Client: My target is a bacterial transposase IS200-like domain-containing protein: MHYHLVGACFEHEPVIGQSPERIAAFTSILLNHLVEHGGTSPPAAWCVLPNHYHLLIRTGAIKALTRHLGLLHGRLSREWNLEDDQAGRKVWHRVSDRGNRSGDHYWVTMNYIHHNPVHHGYVDSWTDWPFTSAHGFLEEVGRERAARIWREFPVKNYGKGWDDQ

My starting binder is this nanobody: EVQLLESGGGEVQPGGSLRLSCAASGFSVLWRALSWYRQAPGKQREWVSTIDFEGDTDYAESVKGRFTISRDNAKNTLYLQMSSLRAEDTAVYYCARGRGLYSPHEEEDYSVWGQGTLVTVKP

Predicted structure:
């Protein structure tokens, strides 16, 4: 099953994005961590922003994966708090996850993740953000199919009615 | 709302110095390419300087060595330190936000503009 995971900084503070160097290093650390603990394949989609990150990942062990991400968060909190002279700072919220129950959920989540830097105002076009799987997705499916997927699975539909609220 | 507001313009003698500020709101100056442009009376707006998200800077040949672009992430403000000012530096100076993290010095790569601040270098 595919899951949408969100790791978010406490109170939206851009601790990941304290510097371009930190967000780049974190992106590498996160992706390597997922190779070790995320099952048999890389994330289908991912995006790292200055105050949170998104993953679309296939796993049979979601609880174990979220626990390993929590351990990574704890280690990075200690390192970053030392670097920033912010002893005792709370850096992370608990990891949240949502299972995709259909192909529609999968594609809306994919579009939501890749569009997230535009949604948050970091860039005008989703391909202008470097800390994302968007470039590889576009190379793999091509511009025409990406545009069709974008139109068929609008990001505005993300999460609406998915939990029978 | 995304806004840019320039200040620090004024009159100065040749050889003098000024520091222009561009206060940004609605976005972080760290995560965009930012530029200064200028427009002299009767002329087209021309590129002056750019700083990108990695802190790399570039300058028009006419200002190289005299002008320094910088930003203060804590104050969310872009600066242009101008020195050795000449009469030909007289212009309205604009700050501009790029569409992404890198921008060449073409105007179409900039989506948000300030209202401008006048710099007058007396003859």
């Amino acid at each position: 099953m595919h899951y949408h995971l969100v790791g978010a900084c406490f109170e939206h503070e851009p601790v990941i994005g304290q510097s371009p160097e930190r967000i780049a290093a974190f992106t590498s650390i996160l992706l390597n961590h997922l190779v070790e603990h995320g099952g048999t394949s890389p994330p289908a989609a991912w995006c790292v922003l200055p105050n949170h990150y998104h993953l679309l990942i296939r796993t049979g062990a979601i609880k174990a994966l979220t626990r390993h991400l929590g351990l990574l968060h704890g280690r990075l909190s200690r390192e970053w708090n030392l670097e920033d002279d912010q002893a005792g700072r709370k850096v992370w919220h608990r990891v949240s996850d949502r299972g995709n129950r259909s192909g529609d959920h999968y594609w809306v989540t994919m579009n939501y993740i890749h569009h997230n830097p535009v949604h948050h105002g970091y860039v005008d076009s989703w391909t202008d953000w470097p800390f994302t799987s968007a470039h590889g997705f576009l190379e793999e499916v091509g511009r025409e199919r990406a545009a069709r997927i974008w139109r068929e699975f609008p990001v505005k539909n993300y999460g609406k009615g998915w939990d029978d609220q | 709302e995304v806004q840019l507001l320039e200040s620090g313009g004024g009159e100065v003698q040749p050889g003098g110095s000024l520091r222009l500020s561009c206060a940004a709101s609605g976005f972080s100056v760290l995560w965009r390419a930012l530029s200064w442009y200028r427009q002299a009376p009767g002329k087209q707006r021309e590129w002056v300087s750019t700083i990108d998200f990695e802190g790399d800077t570039d300058y028009a040949e006419s200002v190289k060595g005299r002008f320094t672009i910088s930003r203060d992430n804590a104050k969310n403000t872009l600066y242009l330190q101008m020195s050795s000012l000449r009469a030909e530096d007289t212009a309205v100076y604009y700050c501009a936000r790029g569409r992404g993290l890198y921008s060449p010095h073409e105007e179409e790569d900039y989506s948000v503009w300030g209202q401008g601040t006048l710099v007058t270098v007396k003859p």

Where do they meet?

Consultant: The site is mostly loops, spanning target residues G17 to P20, I23, P50, G121 to S125 and D128 to F131. Numbering is sequential along each chain, with no antibody scheme.

In the binder's CDR1, L30 rests on target P20, and W31 lies against G17, I23, P50, Y122 and W129. Binder R32 hydrogen-bonds to the backbone of G121 and Y122, leans on V123 and forms a salt bridge with D124. In CDR2, F53 meets target P20. In CDR3, R97, R99 and S111 engage target D124, while L101 covers V123, W129 and P130.

All structures and binding effects here are a model's plausible estimates, not measurements.

Client: I'm deciding whether to order the L30W, G100M, L101R candidate. Does it bind better or worse than the start?

Consultant: Far worse, by prediction, so the start remains our reference, the best design so far. Binder L30 and L101 originally lie on target P20 and the V123, W129, P130 patch, with G100 grazing V123 and D128. The candidate has no reliable placement. Extra bulk or a charge on that nonpolar patch could be responsible.

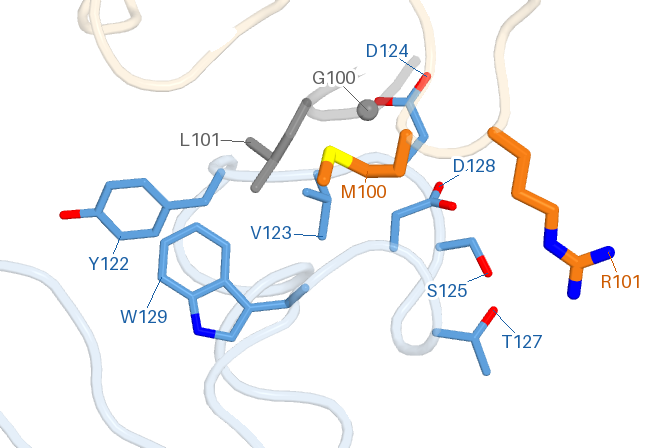
L101R and G100M overlaid on the reference pose near target V123, D128 and W129, with old side chains gray, new ones orange and target residues blue. The close-ups each come from a single predicted structure, whose polar contacts are dashed; the text goes by what most predictions agree on, which may be fewer bonds.

Client: Describe how L101N binds compared with the reference.

Consultant: It is predicted to bind about as the reference does, and is not kept. Leucine sits against target V123, W129 and P130, whereas the polar asparagine only brushes these, Y122 and D128. Binder W31 meanwhile gains contact with target P20. Close packing at 101 seems dispensable, or its loss is offset.

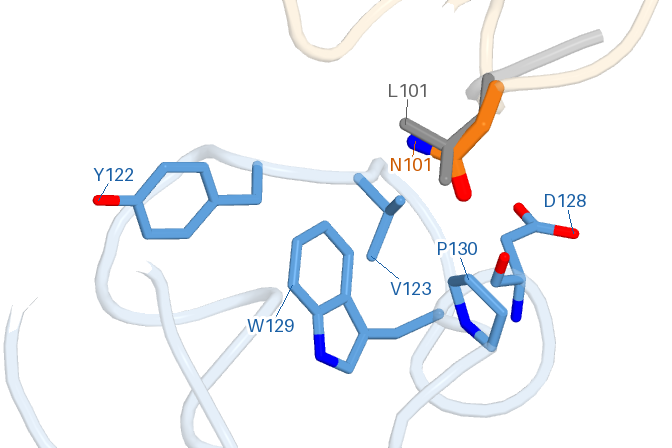
L101N beside target V123, W129 and P130.

Client: After R32Y, R97K and G100Q, does it bind more or less avidly?

Consultant: Far less avidly, the model suggests, so the reference stands. Binder R32 and R97 both pair with target D124 beforehand, and no dependable pose emerges afterward. Tyrosine lacks the charge, lysine lacks arginine's broad hydrogen-bonding head, and glutamine adds bulk near target V123 and D128. Any of these may contribute.

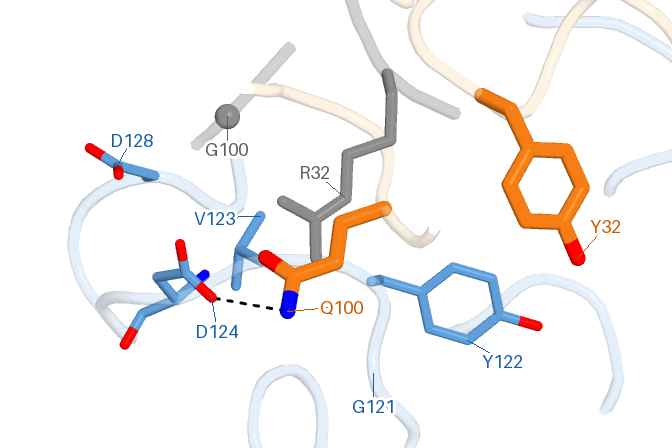
R32Y and G100Q with target G121 to D124 and D128.

Client: If we introduce L30I, R32Y and F53S, should we expect improvement?

Consultant: No, expect a large decline, and we keep the reference. The binder's position becomes uncertain. Tyrosine cannot reproduce R32's salt bridge to target D124, while the other substitutions reshape or shrink the side chains covering target P20. R32Y is again a suspect, though not isolated.

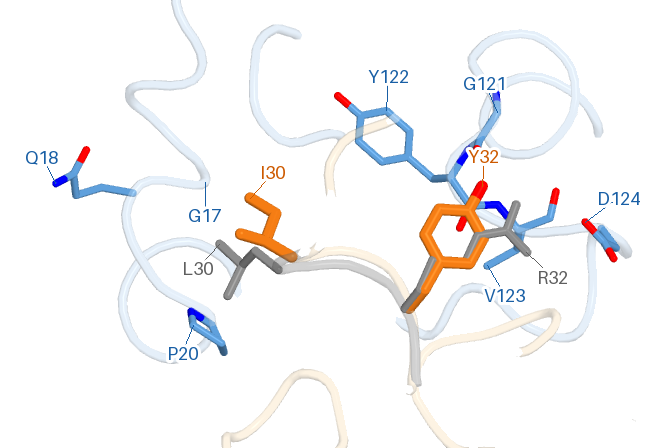
R32Y and L30I overlaid on the reference pose near target P20 and G121 to D124.

Client: Would F53Y be a better or worse one to order?

Consultant: Better; predicted binding improves, and this becomes the reference. Phenylalanine contacts target P20, and tyrosine keeps that contact while also reaching F131. The ring still suits proline's nonpolar face, and the slightly longer side chain probably helps by spanning these two parts of the site.

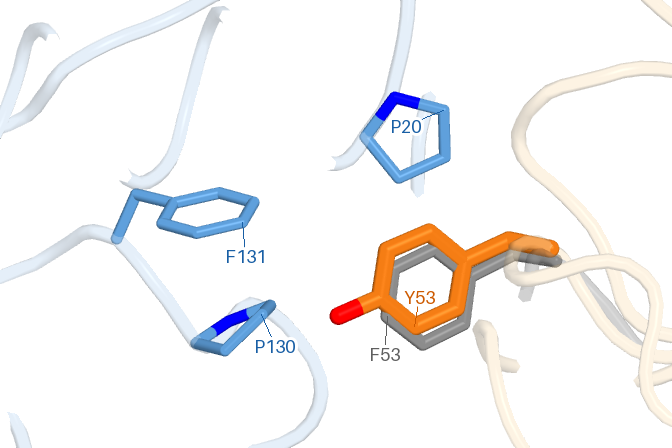
F53Y with target P20, P130 and F131.

Client: How does the G100A, L101R candidate compare?

Consultant: It is modelled as binding far more weakly than the reference, and is dropped. Binder L101's packing on target V123, W129 and P130 gives way to an unresolved pose. Since asparagine is tolerated there, losing leucine hardly explains it. Arginine's length and charge may fit badly, or the loop may need glycine's flexibility at 100.

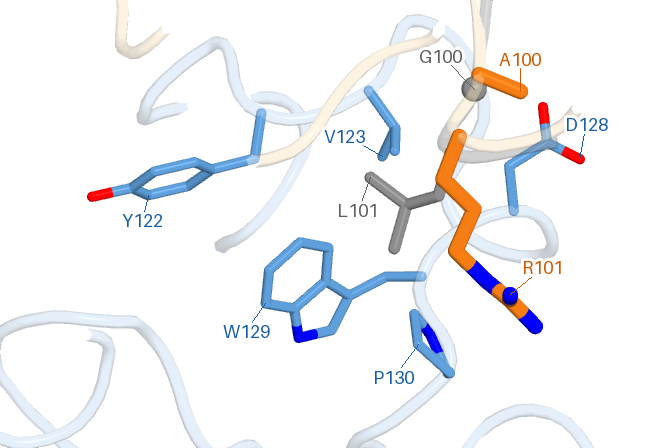
L101R and G100A near target V123, D128, W129 and P130.

Client: With R32Y, Y53F and S111N, is binding more or less avid?

Consultant: Much less avid in the prediction, so none is kept. No trustworthy pose remains. The substitutions remove binder R32's charge, undo the tyrosine that reaches target F131, and alter the serine that hydrogen-bonds to target D124. Reversing F53Y presumably costs something, but phenylalanine supports a pose in the starting design, which points toward the other two.

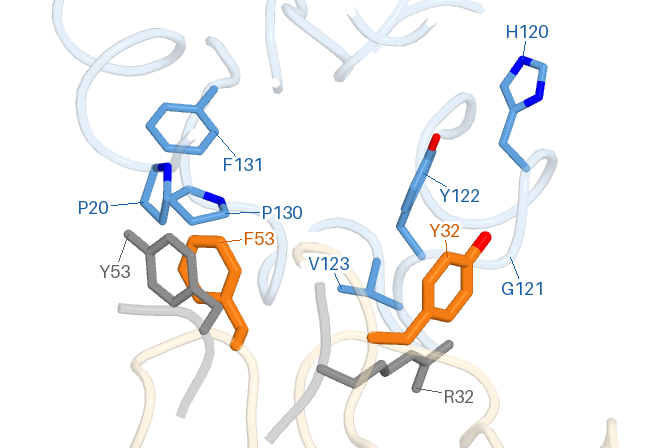
R32Y and Y53F with target P20, G121, Y122 and F131.

Client: Should we expect L101V to improve the binder?

Consultant: No, expect no meaningful change; the reference stays. The shorter valine retains target W129 and P130 but gives up V123, and binder R99 loses its salt bridge to target D124. Neither lost contact appears essential.

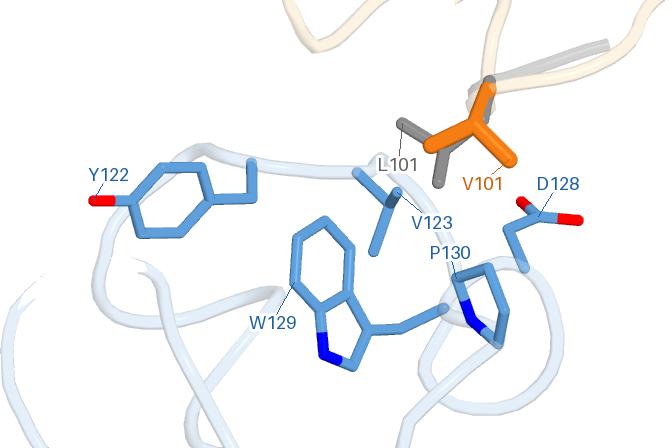
L101V beside target V123, W129 and P130.

Client: Suppose I order L30R, L101V and D109Y together. Better or worse?

Consultant: Better; computed binding improves, and all three enter the reference. Where leucine rests on target P20, R30 only skims G17 to P20, and binder W31 picks up P20. V101 behaves as before, again with R99's salt bridge lost. Binder position 109 has no lasting target contact either way.

Since L101V alone is neutral, the other substitutions probably matter. Both make the binder more positive, which might suit a site containing D124 and D128, but the contacts offer no clear explanation.

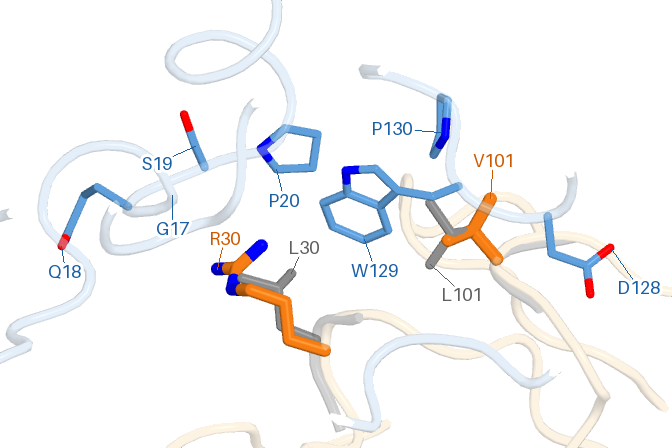
L101V and L30R with target G17 to P20, W129 and P130.

Client: Describe the binding with R32N and V101L.

Consultant: It is predicted to be far weaker than the reference, which stands. The model cannot settle on a pose. Leucine and valine perform alike at 101 earlier, so R32N is the likelier cause. Short, neutral asparagine is poorly equipped to reach the backbone of target G121 and Y122, and cannot form a salt bridge with D124.

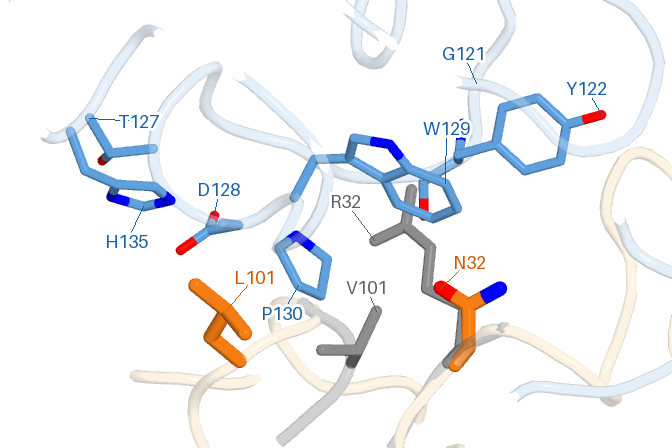
V101L and R32N overlaid on the reference pose near target G121, Y122, W129 and P130.

Client: After R30I, Y53A and G100Y, does it hold on more or less avidly?

Consultant: Far less avidly, it seems from the model, so we discard it. With the pose uncertain, I can only reason from the reference. Alanine removes the ring lying on target P20 and F131, tyrosine at 100 may crowd V123 and D128, and isoleucine removes a charge near G17 to P20.

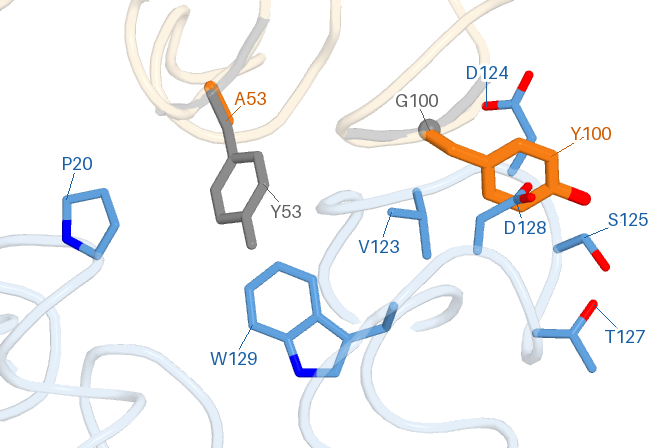
G100Y and Y53A overlaid on the reference pose near target P20, V123 and D128.

Client: If we introduce R30L, W31R and R99K, is improvement expected?

Consultant: No, expect a steep decline; the reference is unchanged. The candidate finds no convincing position. Binder W31 normally nestles among target G17, P20, I23, P50, Y122 and W129, largely nonpolar surroundings ill suited to arginine. That is my main suspicion, although R99K also alters a residue touching target D124, and R30L may undo an earlier gain.

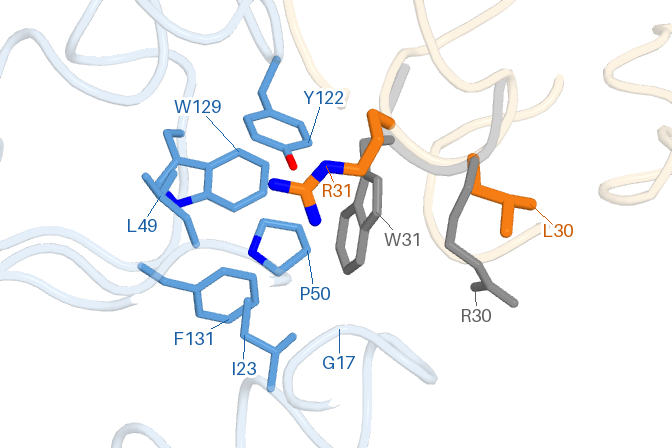
W31R and R30L overlaid on the reference pose near target I23, P50, Y122 and W129.

Client: Is Y53H, R99F, V101A a better or worse candidate to order?

Consultant: Worse; predicted binding drops sharply, so it is set aside. Its new contacts cannot be read reliably. Histidine and alanine offer less nonpolar surface to target P20, F131, W129 and P130. Phenylalanine could in principle keep R99's backbone hydrogen bond to target D124, but puts an oily ring beside that acid.

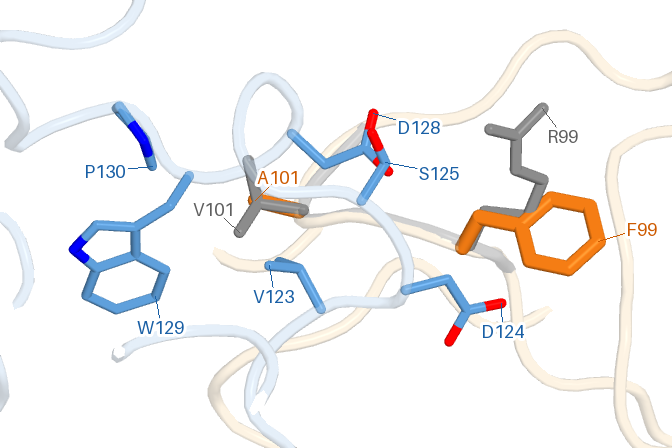
R99F and V101A overlaid on the reference pose near target D124, W129 and P130.

Client: How does R99F with V101T bind?

Consultant: Far more weakly than the reference, by prediction, and it is not kept either. Again no firm pose replaces the contacts with target D124, W129 and P130. The shared R99F may mismatch this acidic stretch, especially as position 101 tolerates some variety, but threonine's effect is not separated out.

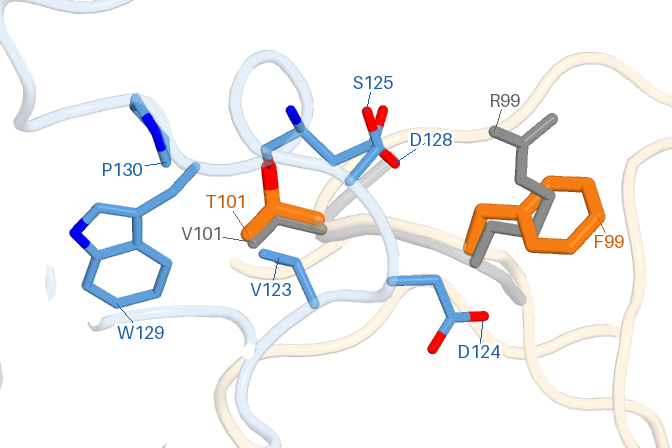
V101T and R99F with target D124, D128, W129 and P130.

Client: After R97S alone, is binding more or less avid?

Consultant: Far less avid, according to the model, so R97 stays. Arginine forms a salt bridge with target D124, whereas with the short, uncharged serine the binder has no assured placement. This substitution comes alone, so the loss traces to position 97, most plausibly to that charge pair.

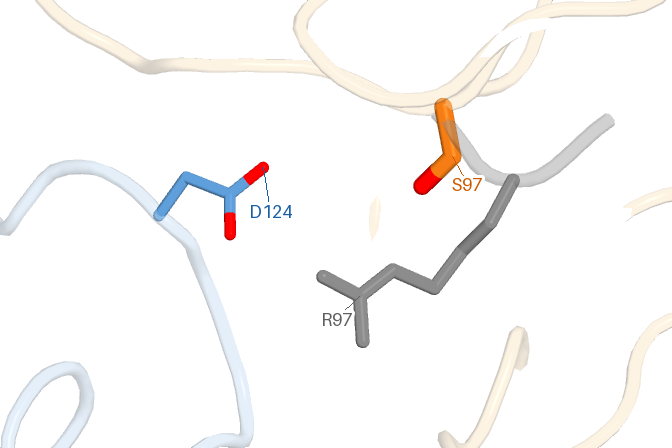
R97S with target D124.

Client: Should we expect a gain from A33G and S103A?

Consultant: Yes, improvement is expected, and both join the reference. Neither binder position touches the target consistently, before or after, so contacts don't explain it. An effect on loop shape is conceivable, since glycine adds backbone freedom beside binder R32.

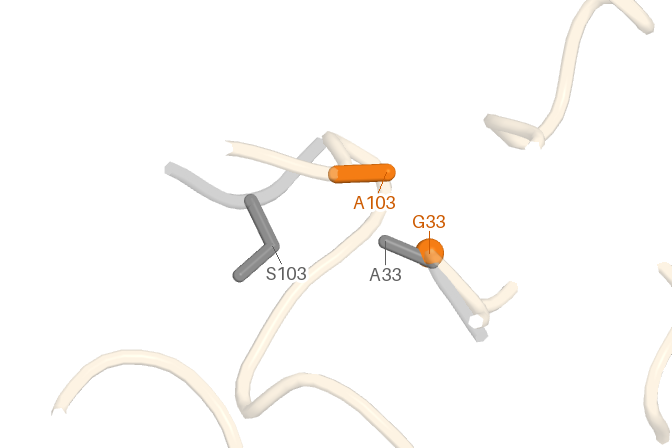
A33G and S103A, with no target residue close enough to draw.

Client: What about ordering L34M, D56I and Y102R: better or worse?

Consultant: Better; modelled binding improves, making this the reference. Binder Y102 just grazes target P130, while arginine there makes no persistent contact. Positions 34 and 56 have none in either design. The net charge again becomes more positive, but the cause remains unclear.

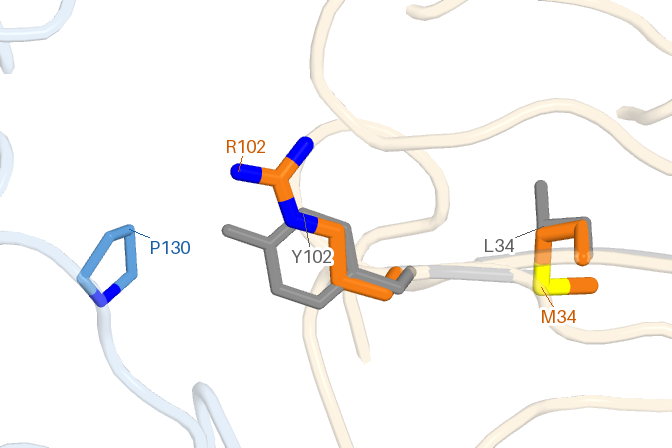
Y102R and L34M with target P130.

Client: Describe how R30N, R97E, S111L compares.

Consultant: It is predicted to bind far more weakly, and is rejected. In the reference, binder R30 now rests on target P20, R97 pairs with D124, and S111 lightly touches D124. None of their replacements holds a stable contact. Glutamate at 97 probably repels D124, consistent with R97S, though the other substitutions may contribute.

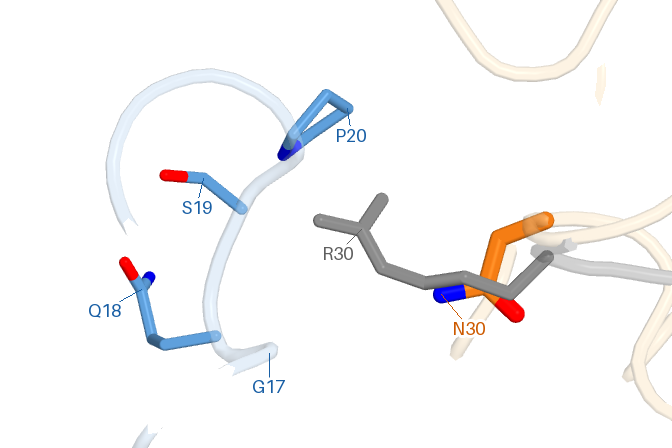
R30N beside target G17, Q18, S19 and P20.

Client: Which design comes out best overall?

Consultant: The one carrying L30R, A33G, L34M, F53Y, D56I, L101V, Y102R, S103A and D109Y. It is predicted to bind far better than the start, with a confidently modelled interface: EVQLLESGGGEVQPGGSLRLSCAASGFSVRWRGMSWYRQAPGKQREWVSTIDYEGITDYAESVKGRFTISRDNAKNTLYLQMSSLRAEDTAVYYCARGRGVRAPHEEEYYSVWGQGTLVTVKP

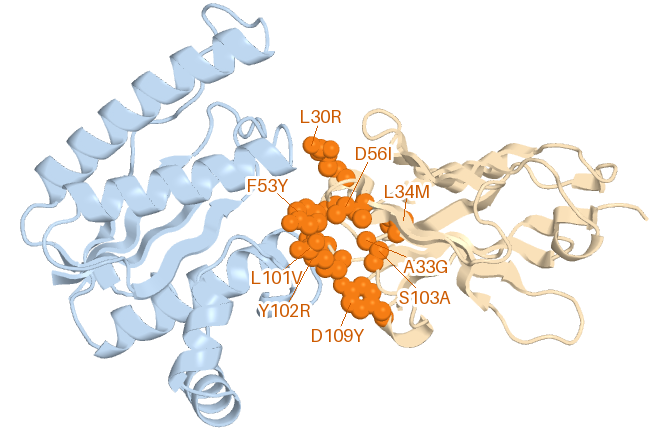
The final complex, with the target pale blue, the binder pale orange and side chains that differ from the start as orange spheres.

Client: So what does this target want from a binder?

Consultant: The predictions favor arginines facing its acidic residues. Binder R97 pairs with target D124 and has the most direct support. R32 also pairs with D124 and bonds to the backbone of G121 and Y122. R99 holds D124 backbone to backbone and, in the final design, forms a salt bridge with D128.

They also favor aromatic rings on the nonpolar surface: binder W31 among target G17, I23, P50, Y122 and W129, and Y53 across P20, P130 and F131. Binder R30 can rest on P20. Position 101, facing W129 and P130, accepts leucine, valine or asparagine, and substitutions outside the direct contacts can help too.

They disfavor replacing R97. With less certainty, because these substitutions come in groups, they also disfavor replacing W31, R32 or R99, shrinking Y53, enlarging G100, or putting arginine at 101.